The target was the RyR domain containing protein from Olleya phage Harreka_1.

Target sequence: MEKLEQIAKTCHAVHRAYCLQAGIKTQPEWDEVKTEHKLTVFSTIEKILSGEIKTQAQSHKNFVSFKKSNGWEYGVNYSVDLKTNPRLVENFEHLHLEDRIKESVFLECVKSFIN

Starting binder: MKIEDIKIKSEEELQELIGEKAREFVKKAMKSENKEEMEEILKELGKEIVILARNYIEYLEEEEEN

Predicted starting complex, target first:
Amino acid sequence: MEKLEQIAKTCHAVHRAYCLQAGIKTQPEWDEVKTEHKLTVFSTIEKILSGEIKTQAQSHKNFVSFKKSNGWEYGVNYSVDLKTNPRLVENFEHLHLEDRIKESVFLECVKSFIN
Amino acid sequence: MKIEDIKIKSEEELQELIGEKAREFVKKAMKSENKEEMEEILKELGKEIVILARNYIEYLEEEEEN
């Protein structure tokens, strides 16, 4: 049984449910998620399960670091062509409330598998 | 106590309550093998989190009205 994928599917579903109800930008269902994104989710989950990521600030820092290493940077508008994302702010506290909630939901769901 | 009545006066309180709801959901989801039951649980969780966020926004708006 592939435990990592089970954790990813479950946490993705919870994260997606929040975004849909909040009326904010929402990822597709897990089976429709691009492979590159799935690999990122698996890597993030492994870091949370190992204790490398424990807090919302650490999770956000990991996200920013990963995106910057792939050529992304802060931009007022989300753009794949320009590789800009308004979420690439330096500190977790500078995110809009809805995005802070979104990151917290995912983090807490993954942490629930630590036992 | 109804979730609509929960007073949330800080982001830390909001995040703790959201964490509790997420952990409750994971426990229910791990016990469910029925896709329809899972979808209902997910929908209910999403609603609860949005209500908690709205309660906090209402508190912030009350603070600005004084």

All structures and binding effects described here were predicted by computation, and none was measured experimentally.

The first variant, A22I/F25M/V50A/Y56D, changed two residues in each of the binder's helices. Their original contacts were unknown, because the starting design could not be placed reliably on the target. The swaps were predicted to destabilize the complex. This variant had no clear placement either, leaving no structural explanation.

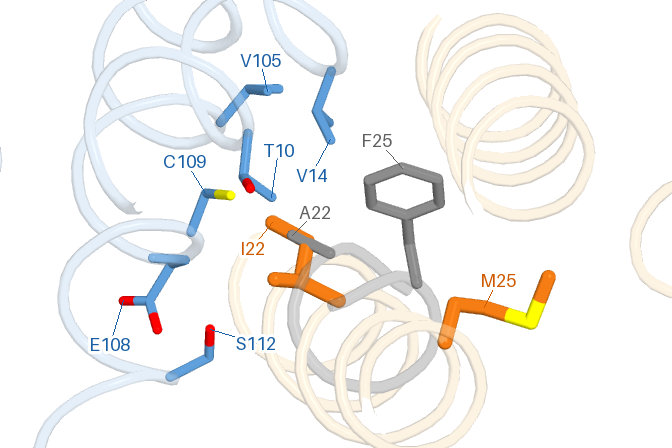
A22I/F25M near target V14, V105, E108 and C109, with old side chains gray, new ones orange and target residues blue, as in all close-ups. Only one of the repeated predictions is pictured each time, with dashes for its possible hydrogen bonds; the description keeps to bonds found in a majority of the models.

L42F/G46A altered helix 2 of the starting design, again at residues without defined partners. The modelled interaction became much stronger, and this became the best design so far. The binder now docked in a definite way, with F42 against target T10, A13 and V14, and A46 against target A17 and Y18. The ring probably covered that patch of small side chains well, while alanine may have steadied the helix and added nonpolar surface, though their contributions could not be separated.

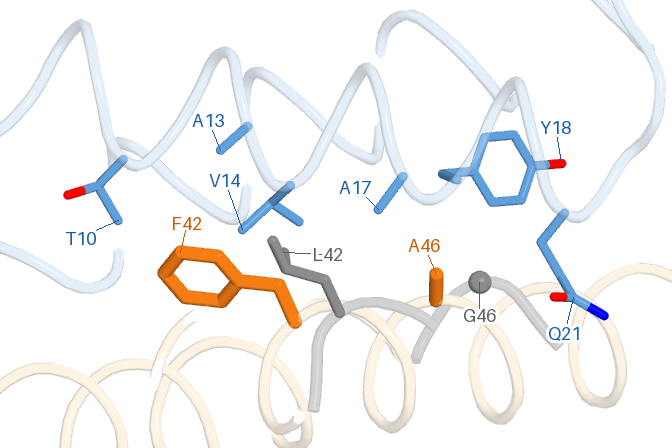
L42F/G46A beside target T10, A13, V14, A17 and Y18.

On that background, V26Y/L45Y replaced a valine resting on target F113 and a leucine touching target V14. The pair was expected to reduce affinity sharply. The binder lost its defined placement, perhaps because one or both sites could not accommodate a large ring with a polar tip.

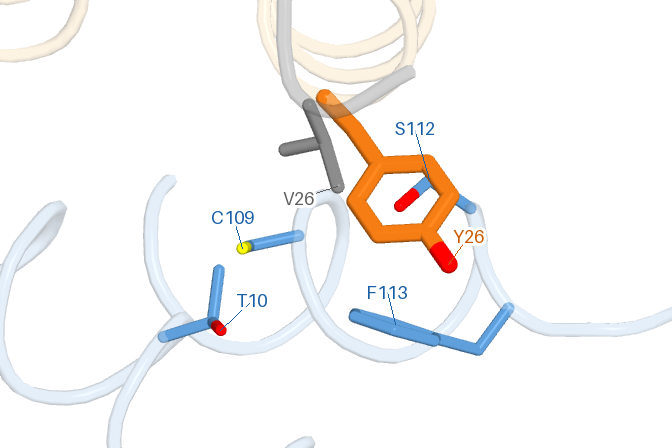
V26Y with target T10, C109, S112 and F113.

Q15E/K47D put acids where the binder had met target Q56 and Q21, respectively. A large destabilization was predicted, and the docking became uncertain. Repulsion between the new E15 and nearby target E108 was one possible cause.

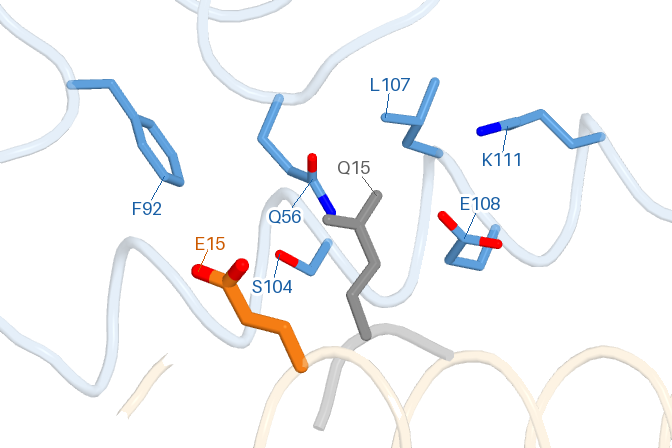
Q15E among target Q56, F92, S104 and E108.

K27R exchanged one basic residue for another at a helix 1 position with no lasting target contact. The modelled interaction got much weaker. Arginine found no steady partner either, so the contacts did not explain the drop.

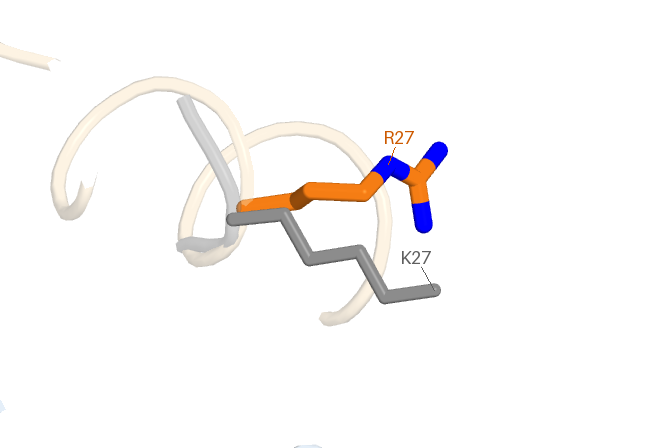
K27R on the binder, with no target residue near enough to draw.

L60E charged a leucine near the end of helix 2 that only grazed target L97. It was predicted to destabilize the complex severely. No reliable binding geometry remained, a surprising consequence for so marginal a contact.

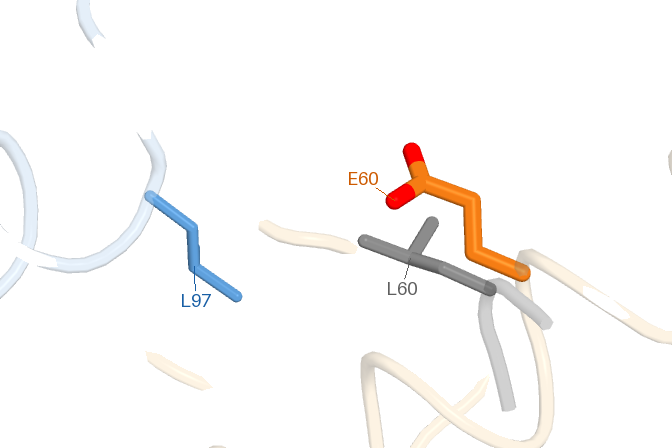
L60E next to target L97.

L60A instead shortened the same leucine beside target L97. Expected affinity fell steeply. Alanine made no persistent contact, binder E11 stopped packing against target R100, and binder M30 picked up target Q6. Together, the two swaps at position 60 suggested that leucine supported the binder's own structure or orientation.

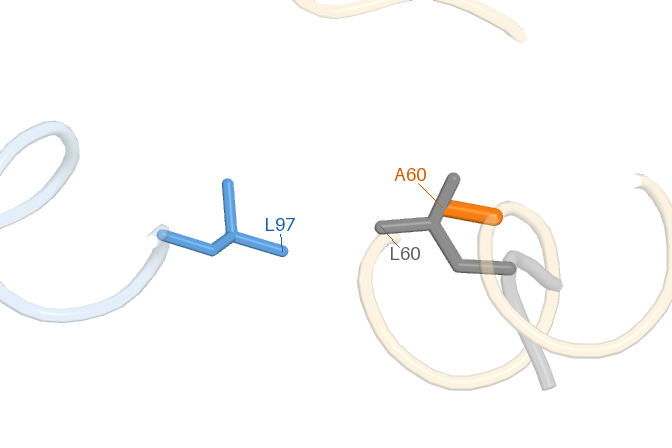
L60A next to target L97.

E11K/A53L reversed the charge of a glutamate salt-bridged to target R100 and enlarged an alanine lying on target I101. The modelled interaction weakened greatly, and the binder could no longer be positioned with confidence. A lysine facing R100 would plausibly be repelled, although the leucine may also have contributed.

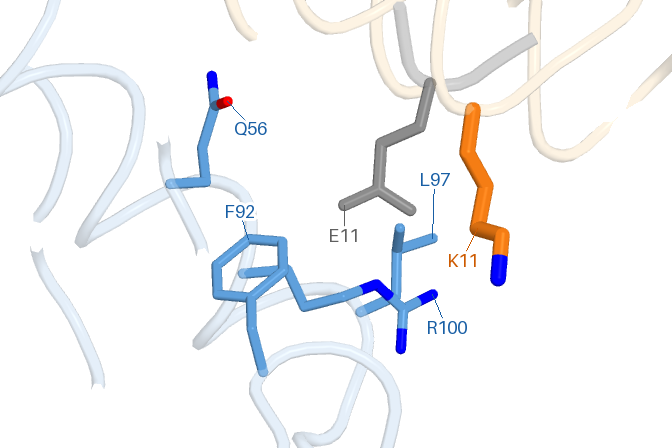
E11K with target Q56, F92, L97 and R100.

A53K changed only that alanine over target I101. The swap was predicted to stabilize the complex substantially, and it joined L42F/G46A in the best design so far. Lysine kept the I101 contact while adding a hydrogen bond to target Y18 and a salt bridge to target E98; binder A46 also reached target Q21. Lysine seemed suited to this mixed site, its hydrocarbon stem covering nonpolar surface and its charged tip reaching the polar groups beyond.

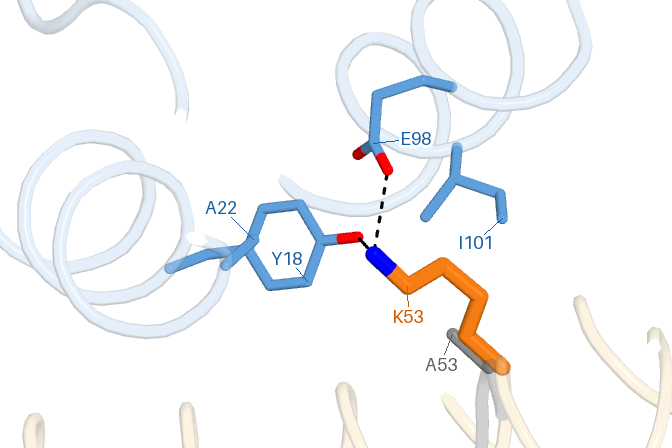
A53K among target Y18, A22, E98 and I101.

Next, L14V/K47Y replaced residues in contact with target I101 and Q21, respectively. The variant was expected to reduce affinity. Both new side chains merely brushed their partners, valine presumably being too short and tyrosine less adaptable than lysine. Added packing of binder I18 on target S104, and of binder K53 on target E98, apparently did not compensate.

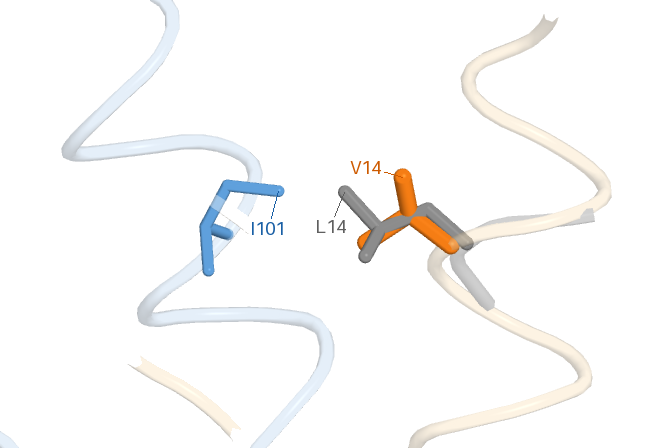
L14V beside target I101.

M30L swapped a methionine that lay across target T10 and F113. Predicted affinity was essentially unchanged. Leucine held on to F113 but lost T10, suggesting that this second contact mattered little.

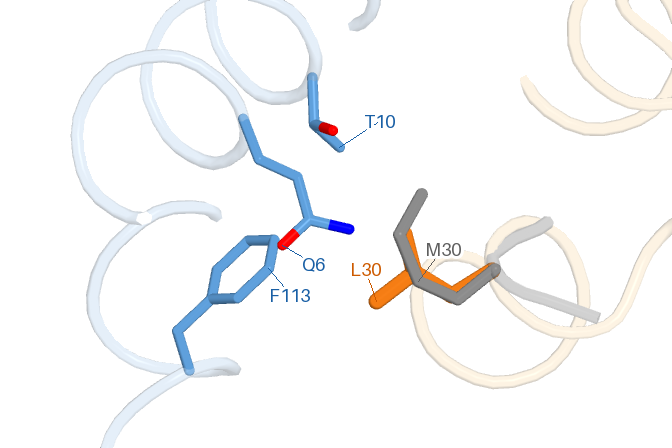
M30L with target Q6, T10 and F113.

K47R kept the positive charge on the residue leaning against target Q21. The modelled interaction stayed about as strong, and the swap was not carried forward. Arginine made the same contact, as might be expected of another long, flexible base, although binder Q15 lost its hydrogen bond to target E108.

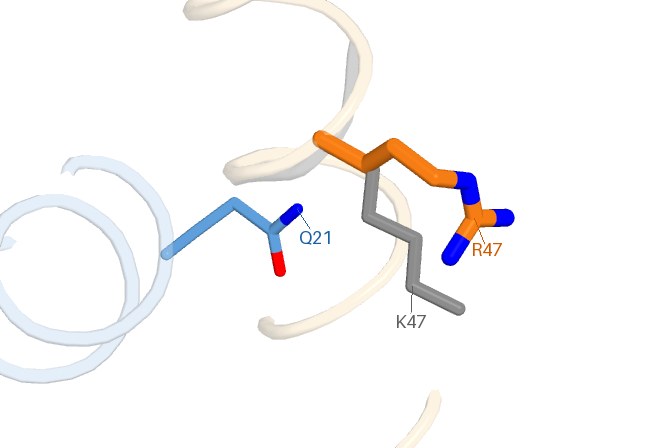
K47R beside target Q21.

K53N/L60F replaced the lysine engaging target Y18, E98 and I101, along with the leucine skimming target L97. Strong destabilization was predicted, with no dependable docking. Asparagine probably lacked the reach and charge to stand in for lysine, but position 60 had already proved sensitive, so either swap could have been responsible.

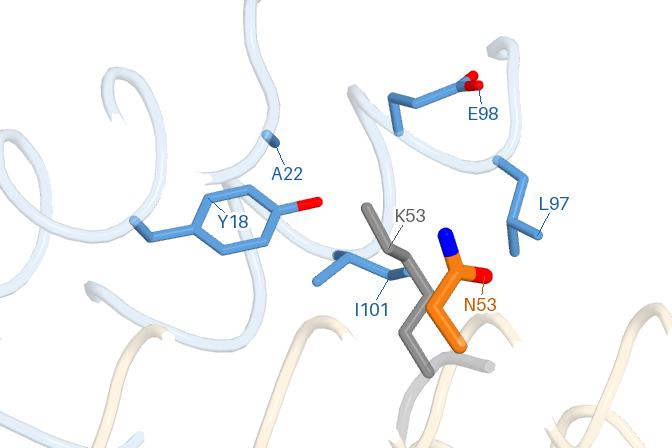
K53N among target Y18, L97, E98 and I101.

I49T/Y56F changed an isoleucine seated on target Y18 and V105 and a tyrosine on target L97. The modelled interaction got weaker. F56 still met L97, whereas T49 retained only Y18. Helix 1 contacts also shifted: binder R23 gained a salt bridge to target E108, while binder Q15 lost its hydrogen bond there. The smaller, polar threonine was the likelier cause, since it left a hydrophobic site less well filled.

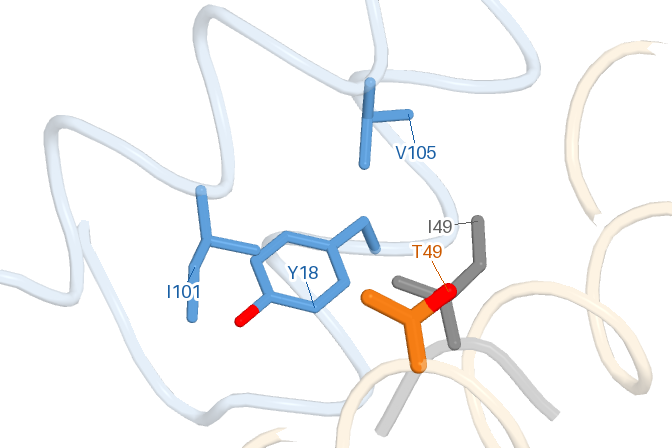
I49T with target Y18, I101 and V105.

E11D/Q15F/E24M/K27R lay entirely in helix 1. Binder E11 had packed and formed a salt bridge with target R100, and binder Q15 had hydrogen-bonded to target Q56 and E108; the other two residues had no regular partners. The combination was expected to enhance affinity, and all four swaps entered the best design so far.

D11 preserved the salt bridge, F15 nestled against target Q56, F92, R100 and S104, and R27 hydrogen-bonded to the backbone of target S112. M24 remained unengaged. Burying an aromatic ring may have outweighed the lost glutamine hydrogen bonds, but no single swap could be credited. K27R had fared badly alone, so its effect either depended on context or was offset here.

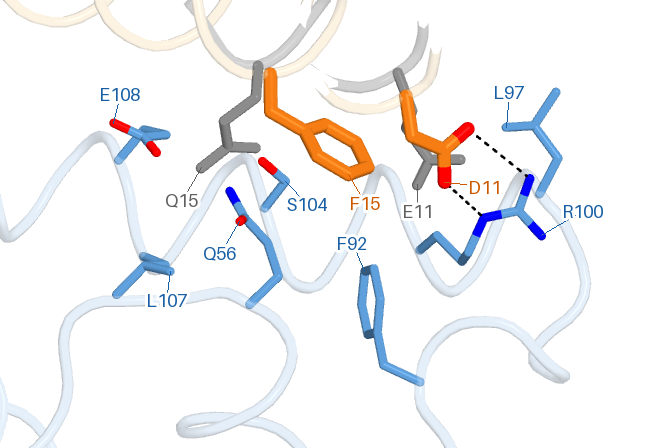
E11D/Q15F among target Q56, F92, R100, S104 and E108.

From there, K21R/M30L/N34S/K53A altered two noncontacting residues, K21 and the loop's N34, plus the methionine on target T10 and F113 and the lysine at target Y18, E98 and I101. The complex was predicted to be far less stable. L30 touched only F113, A53 scarcely reached I101, and binder A22 left target E108. Since M30L had been neutral alone, losing the polar contacts of K53 was the most probable explanation.

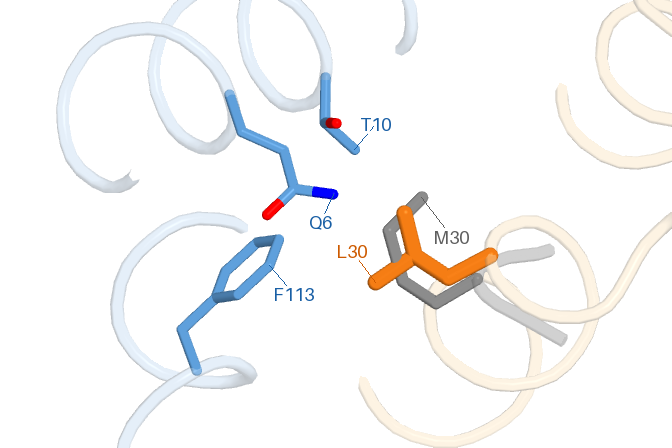
M30L near target Q6, T10 and F113.

L45K/K53F put a charge in place of the leucine on target V14, and a ring in place of the lysine linking target Y18 and E98. Expected affinity dropped a long way. K45 made no sustained contact, F53 lay against target L97, E98 and I101 without polar bonds, and binder F15 shifted off target F92. Nonpolar bulk seemed a poor substitute at position 53, though losing the V14 contact could also have been costly.

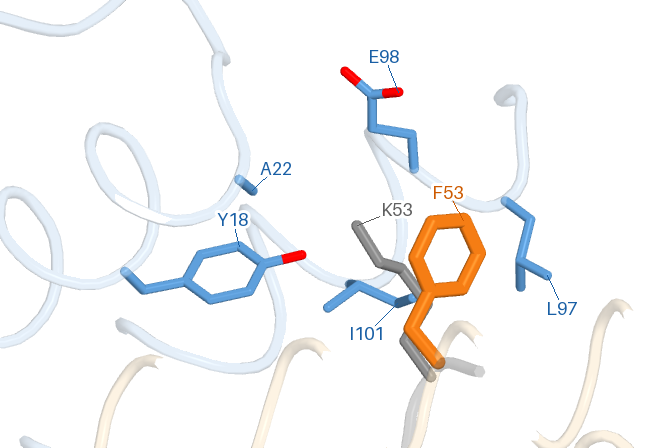
K53F among target Y18, L97, E98 and I101.

F15L/R27E/M30Q/F42M changed the ring beside target F92, the arginine bonded to target S112, the methionine on target T10 and F113, and the ring over target T10, A13 and V14. The modelled interaction became far weaker. L15 gave up target Q56 and S104 while gaining I101, E27 lost the hydrogen bond, and Q30 kept only F113. M42 retained all of phenylalanine's partners. Several losses may have added up, including reduced aromatic surface and a carboxylate's inability to donate a hydrogen bond.

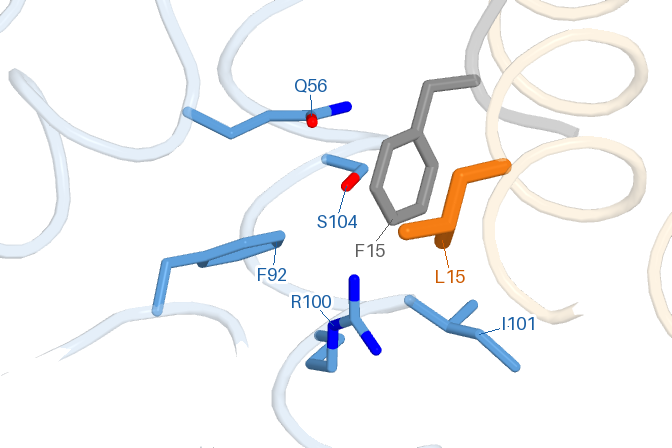
F15L with target Q56, F92, R100, I101 and S104.

M30L/E58D revisited the methionine on target T10 and F113 and shortened a glutamate with no settled target contact. Predicted stability hardly moved, and neither swap was kept. L30 again touched only F113, and D58 found no partner. Binder R27 lost its hydrogen bond to target S112, hinting that this bond was dispensable.

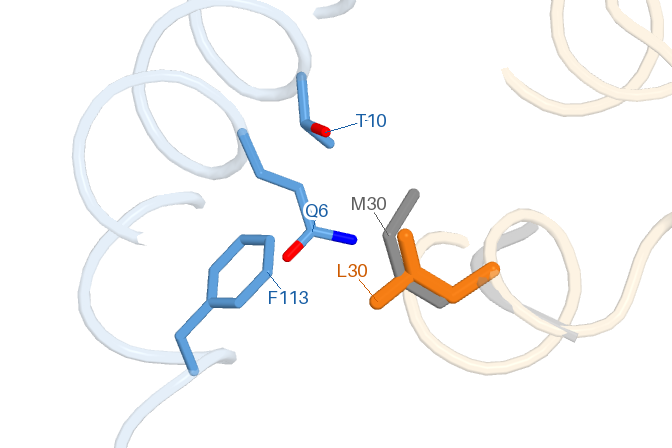
M30L alongside target Q6, T10 and F113.

The best design overall therefore carried E11D/Q15F/E24M/K27R/L42F/G46A/A53K. It had a confidently modelled interface and was predicted to form a far more stable complex than the starting binder.

Final binder: MKIEDIKIKSDEELFELIGEKARMFVRKAMKSENKEEMEEIFKELAKEIVILKRNYIEYLEEEEEN

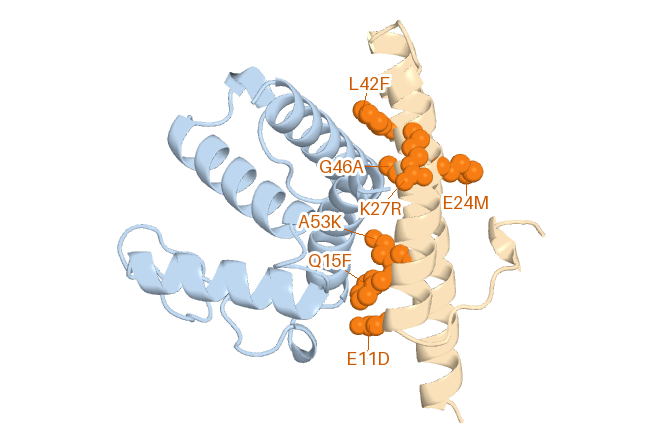
The whole final complex, with the target pale blue, the binder pale orange and side chains that differ from the start as orange spheres.

For this target, the predictions favored two helices presenting a mostly hydrophobic face with well-placed charges. On binder helix 2, that meant a phenylalanine at 42 over target T10, A13 and V14, together with an alanine at 46 against target A17 and Y18. Aliphatic residues at 45 and 49 covered target V14, Y18 and V105. The best-isolated gain came from lysine at 53, which spanned target I101, Y18 and E98.

On helix 1, where the evidence came mostly from combined swaps, the models favored an acid at 11 facing target R100, leucine at 14 on target I101, an aromatic ring at 15 beside target F92, and moderately sized nonpolar residues at 26 and 30 on target F113. They tolerated leucine at binder position 30 and arginine at 47. They disfavored replacing K53 or L60, as well as variants carrying tyrosines at 26 and 45, acids at 15 and 47, lysine at 11 or 45, or smaller side chains at 14 or 49.